User: The target is the mitochondrial serine/threonine-protein phosphatase PGAM5: MKNDNRSPEFLLNAKKYDKASDAEKKKMDEEVKATATRHIILIRHGQYVMDSEKKNLTPLGREQAALVGKRLADSGLKFDGLVMSTMARATETAEIILERMPELKRISCSLLEEGPPYPPVPAVDHWKPPHSEFFSESARIESAFRRHIHRAPPSQKEDSHEIIVCHANVIRYFVCRYVPTSWLIC

The starting binder is this nanobody: QVKLQQSGGGLVQPGGSLRLSCAASESISNVRSTGWYRQAPGNQRELVATIGKYGTINYADSVKGRFTISRDNAKNTVYLQMNNLEPGDTAVYYCNLSLRRGYTTYDNYWGQGTQVTVSS

Structure prediction before any mutation:
Amino acid sequence: MKNDNRSPEFLLNAKKYDKASDAEKKKMDEEVKATATRHIILIRHGQYVMDSEKKNLTPLGREQAALVGKRLADSGLKFDGLVMSTMARATETAEIILERMPELKRISCSLLEEGPPYPPVPAVDHWKPPHSEFFSESARIESAFRRHIHRAPPSQKEDSHEIIVCHANVIRYFVCRYVPTSWLIC
Amino acid sequence: QVKLQQSGGGLVQPGGSLRLSCAASESISNVRSTGWYRQAPGNQRELVATIGKYGTINYADSVKGRFTISRDNAKNTVYLQMNNLEPGDTAVYYCNLSLRRGYTTYDNYWGQGTQVTVSS
Repeated sequence: MKNDNRSPEFLLNAKKYDKASDAEKKKMDEEVKATATRHIILIRHGQYVMDSEKKNLTPLGREQAALVGKRLADSGLKFDGLVMSTMARATETAEIILERMPELKRISCSLLEEGPPYPPVPAVDHWKPPHSEFFSESARIESAFRRHIHRAPPSQKEDSHEIIVCHANVIRYFVCRYVPTSWLIC
Repeated sequence: QVKLQQSGGGLVQPGGSLRLSCAASESISNVRSTGWYRQAPGNQRELVATIGKYGTINYADSVKGRFTISRDNAKNTVYLQMNNLEPGDTAVYYCNLSLRRGYTTYDNYWGQGTQVTVSS
């Protein structure tokens, strides 16, 4: 299934396109066509302390992050960037990973923060947030998807490998959004 | 402002050893990274060795196995032990301390530099 989320650079001027001849339309279509692939590596943060104010990683969580960082550094892949959620546990996970790749470009993004895009199935009796929360959180996580999970812009001429460090619900949302089949449990 | 006081360096014959030290005016245990860079005339400053906040050590390929970085958090000091020195190691060596300012932004502080010359 093809991801139809396009980069911001990819958008055509609709008014100019509607007035163009068939030959001009074909040329405009070729000019915005992606010629490279973005390989997105989604990483869930390490184990964290749930009942502390900061919710930082546990010692085991830091070990998990270090092992992931080592595997990425030893993979032989050349990474082009890392995006991290602003939540402490994701930021700490990303920082540990980045110590093995100190020159890797990094970006922090609050749209990647954890949240509930859907009511749980089955329902969880002790957790009943208002439905408006699911609506607003799904909109935020969809915005994160559109910003980060898109086809390469036409200006990108070589394949890229990009890392995103975030959370379970965000990753589930991205995977289900990317592969939109109703038989998957999302 | 963070101040970095370097010591060590000098003239040494090929195969010799030197130890560089860099004392910081504040704690180095929570900084993003600390370490050593070098610059030969006509070249850009290049990484030699660093230690990150979580203990990850990075070395330039050209110095692996010959140089050893270490730190003493109680003394706020980072060290570079340089063994089996080669003429290509001749450069001005700078210690560096990188402090996190934001999620992705950092301030870099540099020592005054010290000359290391490897010559027969």

Where does it sit?

Expert: The site spans a helical surface of the target carrying Glu92, Glu95, Ile96, Glu99 and Arg100, a loop from Pro102 to Lys105, and a strand from Arg106 to Ser108. The nanobody's CDR2 faces the helical part, and its CDR3 reaches the strand. Numbering is sequential along each chain, with no antibody scheme. All structures and effects here come from computed models and their interface scores, not from experiments.

User: What does R100W in CDR3 do?

Expert: Predicted binding is stronger, and this mutant becomes the parent sequence. The binder's Arg100 forms a salt bridge with target Glu95, whereas Trp100 lies against target Arg106. Binder Gly102 and Tyr103 gain backbone hydrogen bonds to that arginine, and binder Arg32 no longer sits near its like charge. An aromatic face suits arginine's flat, positive group, which probably helps outweigh the lost bridge.

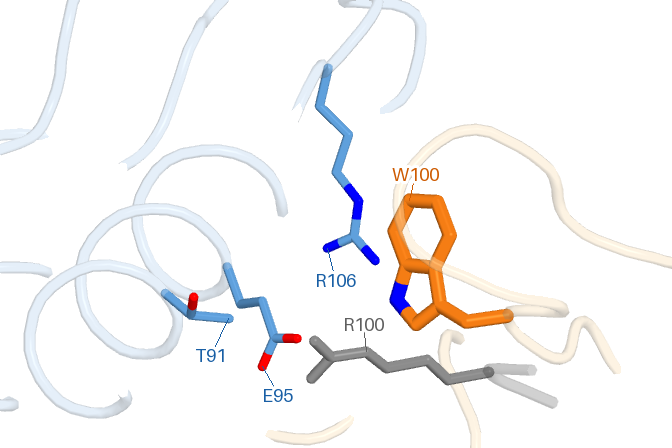
R100W beside target Glu95 and Arg106, with the old side chain gray, the new one orange and target residues blue. Here and below, any dashes link polar atoms that lie close in one sampled model; the text follows the consensus of the predictions, so the two can differ.

User: And Y54K in CDR2?

Expert: It is far inferior by the score. The binder's Tyr54 rests against target Glu92, Glu95, Ile96 and Glu99, hydrogen bonding to Glu95 and, through the backbone, to Glu99. With lysine, the model cannot place the binder reliably. A positive charge seems natural among glutamates, but apparently cannot replace the broad ring.

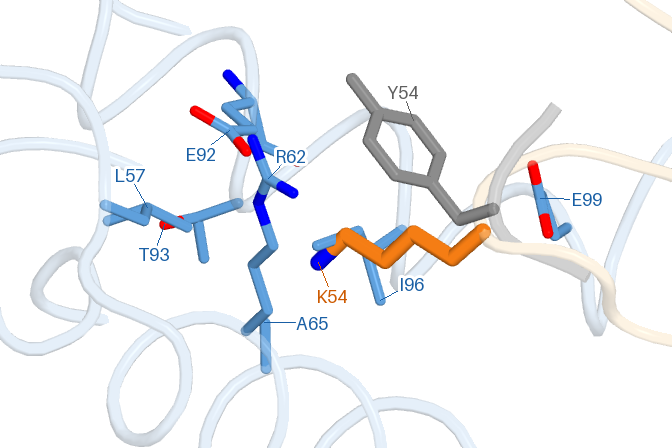
Y54K overlaid on the earlier pose, near target Glu92, Ile96 and Glu99.

User: How about T56N, in the same loop?

Expert: Predicted binding is much weaker. The binder's Thr56 touches target Glu99 and hydrogen bonds to it through both backbone and side chain, while the mutant has no dependable pose. Asparagine can also donate hydrogen bonds, so the loss may reflect its shape or its lack of nonpolar surface.

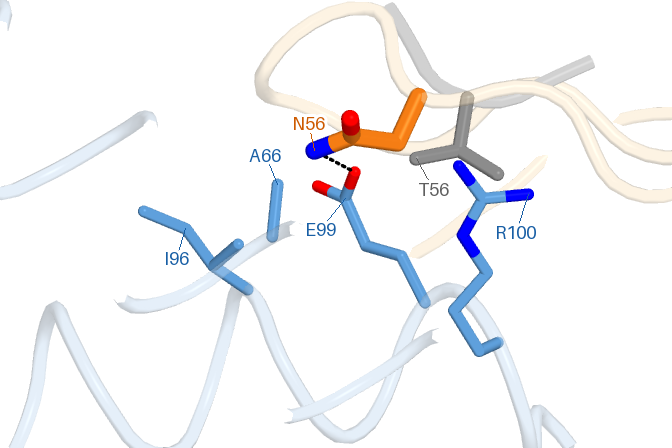
T56N with target Ile96, Glu99 and Arg100.

User: What happens with T104N in CDR3?

Expert: This mutant is superior by the score and takes over as the parent sequence. Binder Thr104 touches target Ile107, but Asn104 lies along target Lys105 and Arg106 and hydrogen bonds to the latter's backbone. Binder Gly102 loses its own bond to Arg106. The amide seems well suited to the strand's exposed backbone.

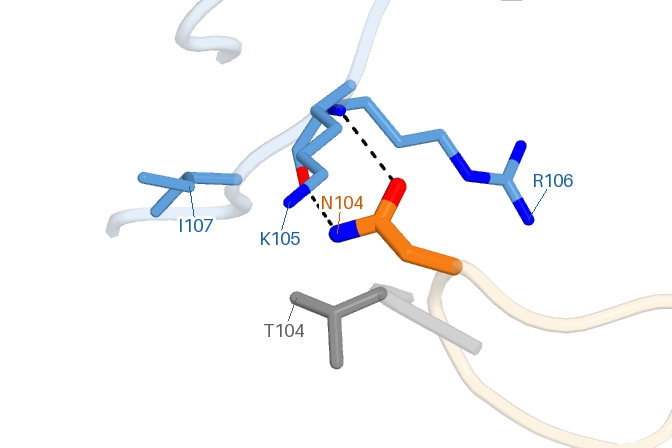
T104N with target Lys105, Arg106 and Ile107.

User: What if that position then changes again, as N104D?

Expert: Predicted binding weakens. Binder Asp104 only grazes target Arg106, giving up the backbone bond and the contact with target Lys105. Aspartate matches asparagine in size but cannot donate a side-chain hydrogen bond, which may matter more than the positive charges nearby.

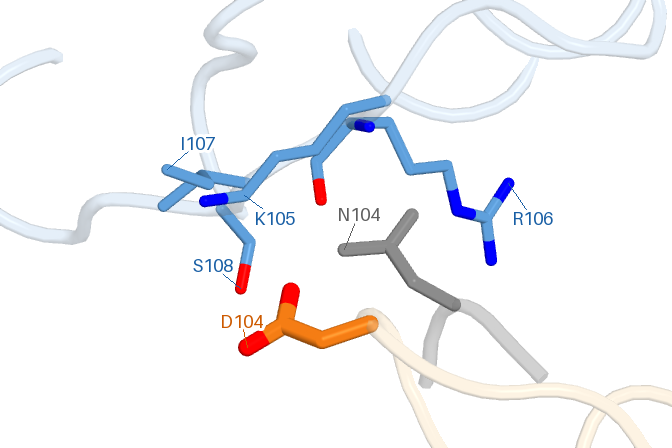
N104D with target Lys105 through Ser108.

User: What about G52L in CDR2 together with Y103F in CDR3?

Expert: The pair is far inferior by the score, and the binder's placement becomes uncertain. In the parent sequence, Gly52 just brushes target Glu99, while Tyr103 covers target Met84 and Arg106 through Ser108, with a backbone bond to Arg106. Leucine might crowd the space beside Glu99, but the mutant does not separate the two changes.

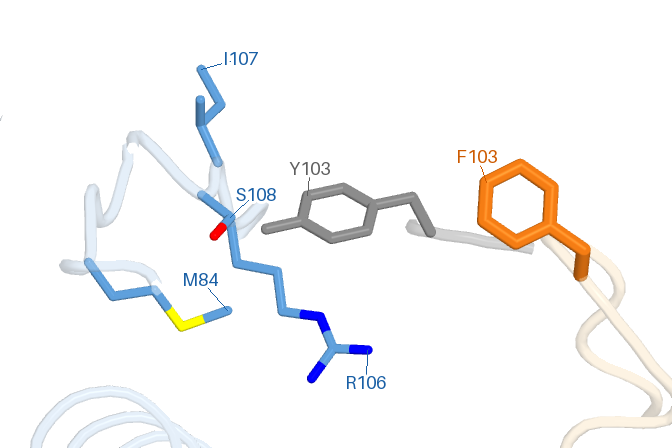
Y103F overlaid on the earlier pose, near target Met84, Arg106 and Ser108.

User: How does R32F in CDR1 fare?

Expert: Predicted binding is weaker. Binder Arg32 hydrogen bonds to the backbone of target Pro102, which phenylalanine's side chain cannot do. Phe32 meets target Glu95 instead, and the pose shifts. Binder Tyr103 and Asn104 lose their bonds to target Arg106, and Asn104 slides toward target Ile107 and Ser108. The arginine may therefore help hold the binder in register.

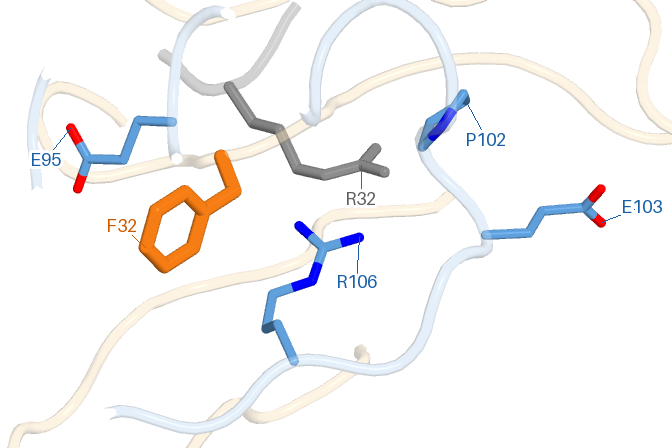
R32F with target Glu95, Pro102, Glu103 and Arg106.

User: And T56L with I57L, both in CDR2?

Expert: Together they are inferior by the score. Binder Leu56 keeps the backbone bond to target Glu99 and still touches Glu99 and target Arg100, but lacks threonine's hydroxyl bond. Binder position 57 goes from grazing that arginine to no consistent contact. Binder Lys53 gains a salt bridge with target Glu95, yet this does not compensate. Neither change can be blamed individually.

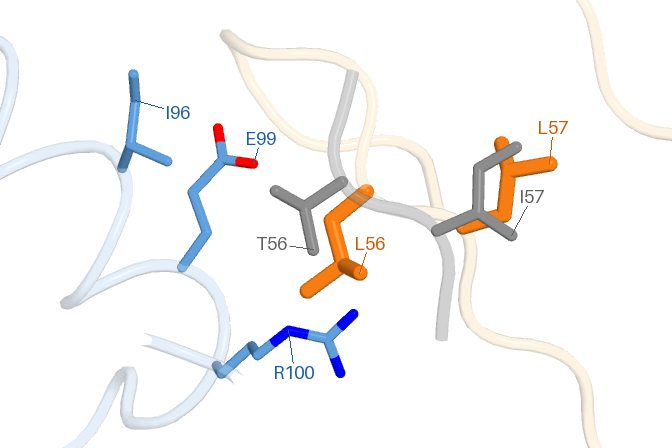
T56L and I57L with target Ile96, Glu99 and Arg100.

User: What does Y54Q give?

Expert: It gives much weaker predicted binding and no trustworthy pose. Here the binder's Tyr54 reaches target Arg62 as well as Glu92, Glu95, Ile96 and Glu99. Glutamine could in principle hydrogen bond to Glu95, but probably covers too little of this patch.

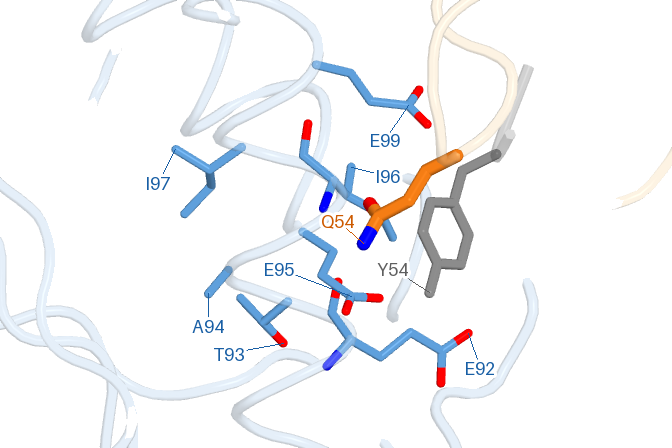
Y54Q overlaid on the earlier pose, near target Glu92, Glu95, Ile96 and Glu99.

User: How about G52A with T56F?

Expert: Predicted binding is stronger, so both changes enter the parent sequence. Binder Ala52 rests against target Glu99, which glycine hardly reaches. Binder Phe56 gives up the hydroxyl bond but keeps the backbone bond to Glu99, lying against it and target Arg100. Binder Arg32 also gains a salt bridge with target Glu103. A methyl and a ring may fit more snugly around Glu99, though their separate contributions are unknown.

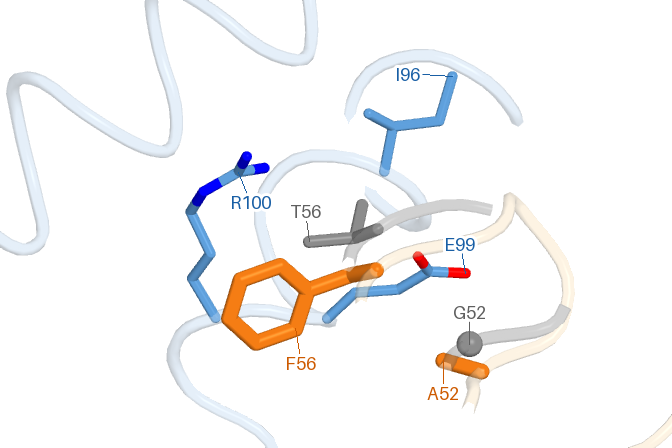
G52A and T56F with target Ile96, Glu99 and Arg100.

User: What is the effect of K53S in CDR2?

Expert: By the score it is far inferior, with no reliable placement. The binder's Lys53 makes a salt bridge with target Glu95 and a backbone bond to target Glu99. Serine is short and uncharged, so losing the bridge is a plausible cause.

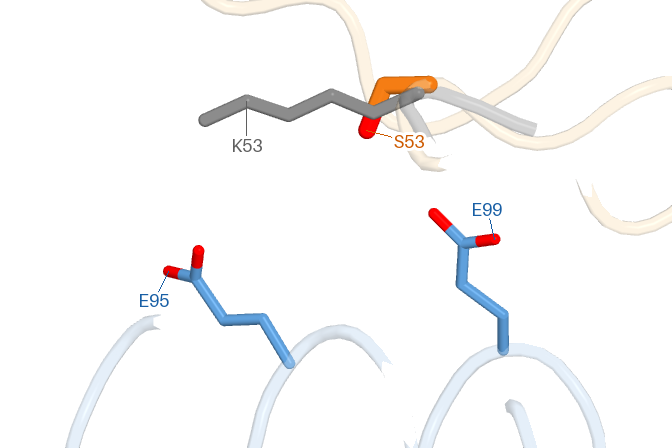
K53S overlaid on the earlier pose, near target Glu95 and Glu99.

User: And Y106H in CDR3?

Expert: Predicted binding is about unchanged, and the parent sequence stays. Binder Tyr106 hydrogen bonds to target Glu103, while histidine makes no lasting contact. That bond seems to contribute little.

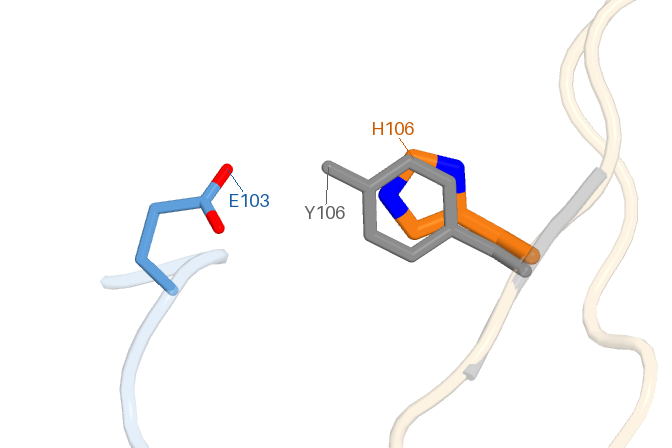
Y106H with target Glu103.

User: What about K53R together with Y54N?

Expert: Predicted binding is far weaker, and the model settles on no clear pose. The changes replace both binder residues that bond to target Glu95. Arginine keeps the charge, while asparagine removes the ring lying over target Ile96. Ring loss would fit the other mutants at position 54, but arginine's own effect is unresolved.

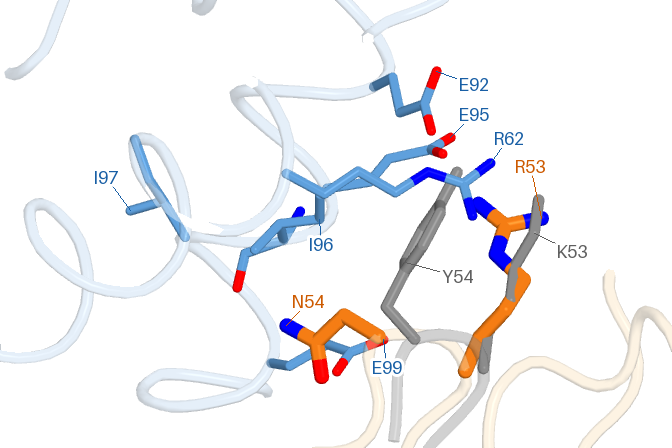
K53R and Y54N overlaid on the earlier pose, near target Glu92, Glu95, Ile96 and Glu99.

User: How does W100Y compare?

Expert: It is roughly level by the score, so tryptophan stays. Either ring on the binder lies against target Arg106, and the mutant adds a contact between binder Tyr103 and target Met84. This suggests that an aromatic face matters more than which ring supplies it.

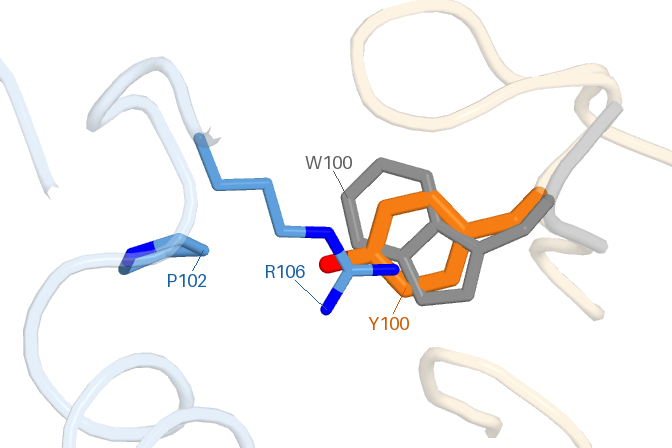
W100Y with target Pro102 and Arg106.

User: What does Y103L do?

Expert: The mutant is superior by the score and becomes the parent sequence. Binder Tyr103 touches target Arg106 and Ser108, whereas Leu103 touches Arg106 and Ile107. A compact, branched hydrophobic side chain may fit this stretch of strand better, although so small a shift in contacts does not fully explain the gain.

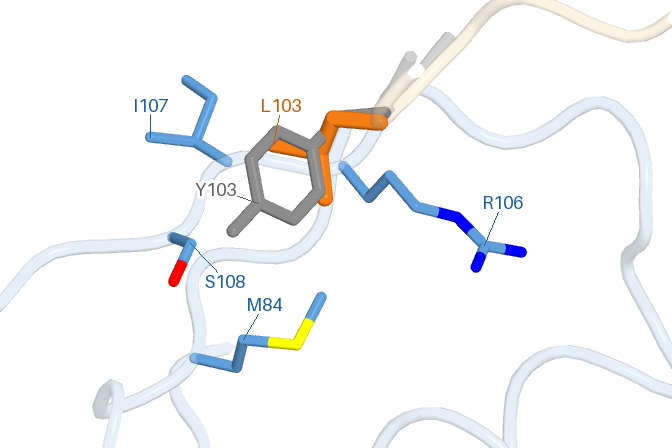
Y103L with target Met84, Arg106, Ile107 and Ser108.

User: And N104K?

Expert: Predicted binding is much weaker. Binder Lys104 only skims target Arg106 and Ile107, losing asparagine's backbone bond. Binder Arg32 also loses its links to target Pro102 and Glu103. A long, positive side chain is probably unwelcome beside the target's Lys105 and Arg106.

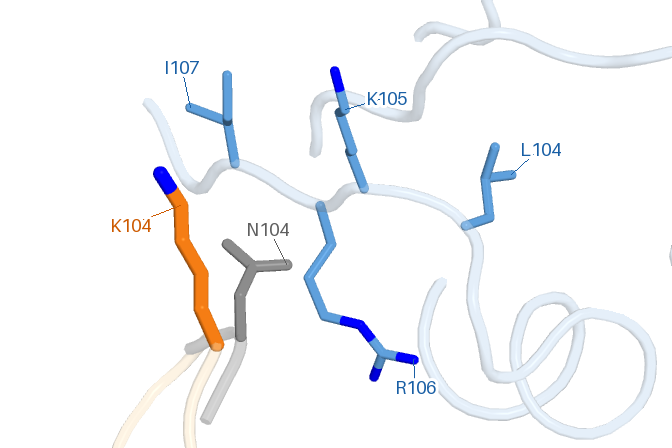
N104K with target Leu104 through Ile107.

User: What does Y54Q do in the current parent sequence?

Expert: It is again far inferior by the score, with no credible pose. The binder's Tyr54 still covers the patch around target Ile96 and bonds to target Glu95 and Glu99. The changes adopted since apparently do not make it dispensable.

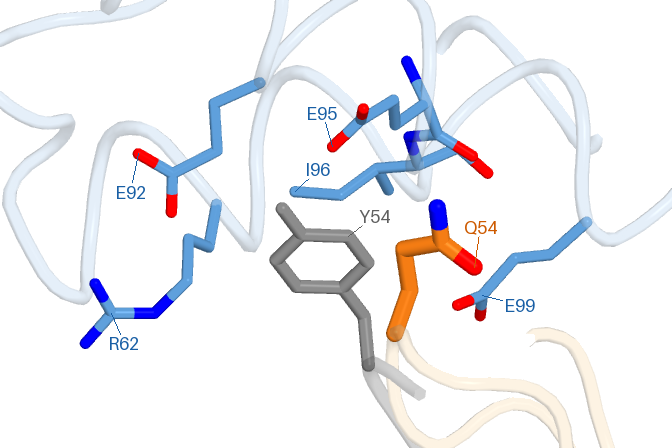
Y54Q overlaid on the earlier pose, near target Arg62, Glu95, Ile96 and Glu99.

User: How about Y106N?

Expert: Predicted binding stays about the same, and the change is not kept. Binder Tyr106 now only brushes target Glu103, and asparagine has no stable contact. Binder Leu103 gains a backbone bond to target Arg106, while binder Arg32 loses its salt bridge with Glu103, effects that may offset each other.

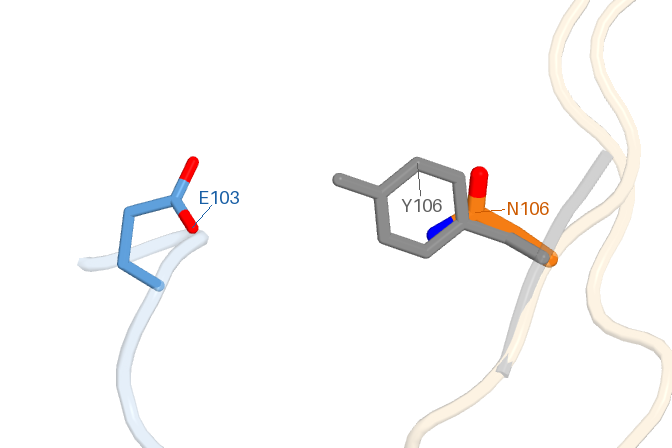
Y106N with target Glu103.

User: Which design is best overall?

Expert: The one carrying G52A, T56F, R100W, Y103L and T104N has a confidently modelled interface and far stronger predicted binding than the start. Its sequence is: QVKLQQSGGGLVQPGGSLRLSCAASESISNVRSTGWYRQAPGNQRELVATIAKYGFINYADSVKGRFTISRDNAKNTVYLQMNNLEPGDTAVYYCNLSLWRGLNTYDNYWGQGTQVTVSS

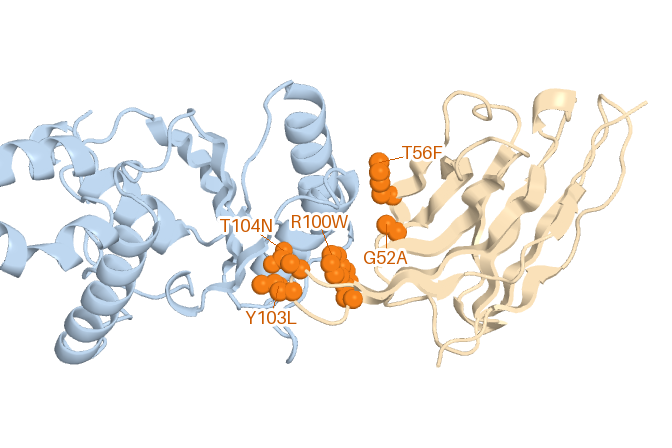
The final complex, with the target pale blue, the binder pale orange and side chains that differ from the start as orange spheres.

User: What does this target want from a binder?

Expert: On the target's helix, the predictions favor binder Tyr54 spread over Ile96 and its neighboring glutamates, with binder Lys53 pairing with Glu95. Small Ala52 and aromatic Phe56 are favored as a pair around target Glu99. In the adjoining target loop, Pro102 and Glu103 suit binder Arg32.

Along the strand, they favor an aromatic residue at binder position 100 against target Arg106, leucine at 103 against target Ile107, and a neutral asparagine at 104 bonding to the backbone. Binder position 106 tolerates both alternatives tried.

The predictions argue against replacing the binder's Tyr54 with a nonaromatic polar residue, shortening Lys53 to serine, placing asparagine at 56 or phenylalanine at 32, and putting either charge at 104.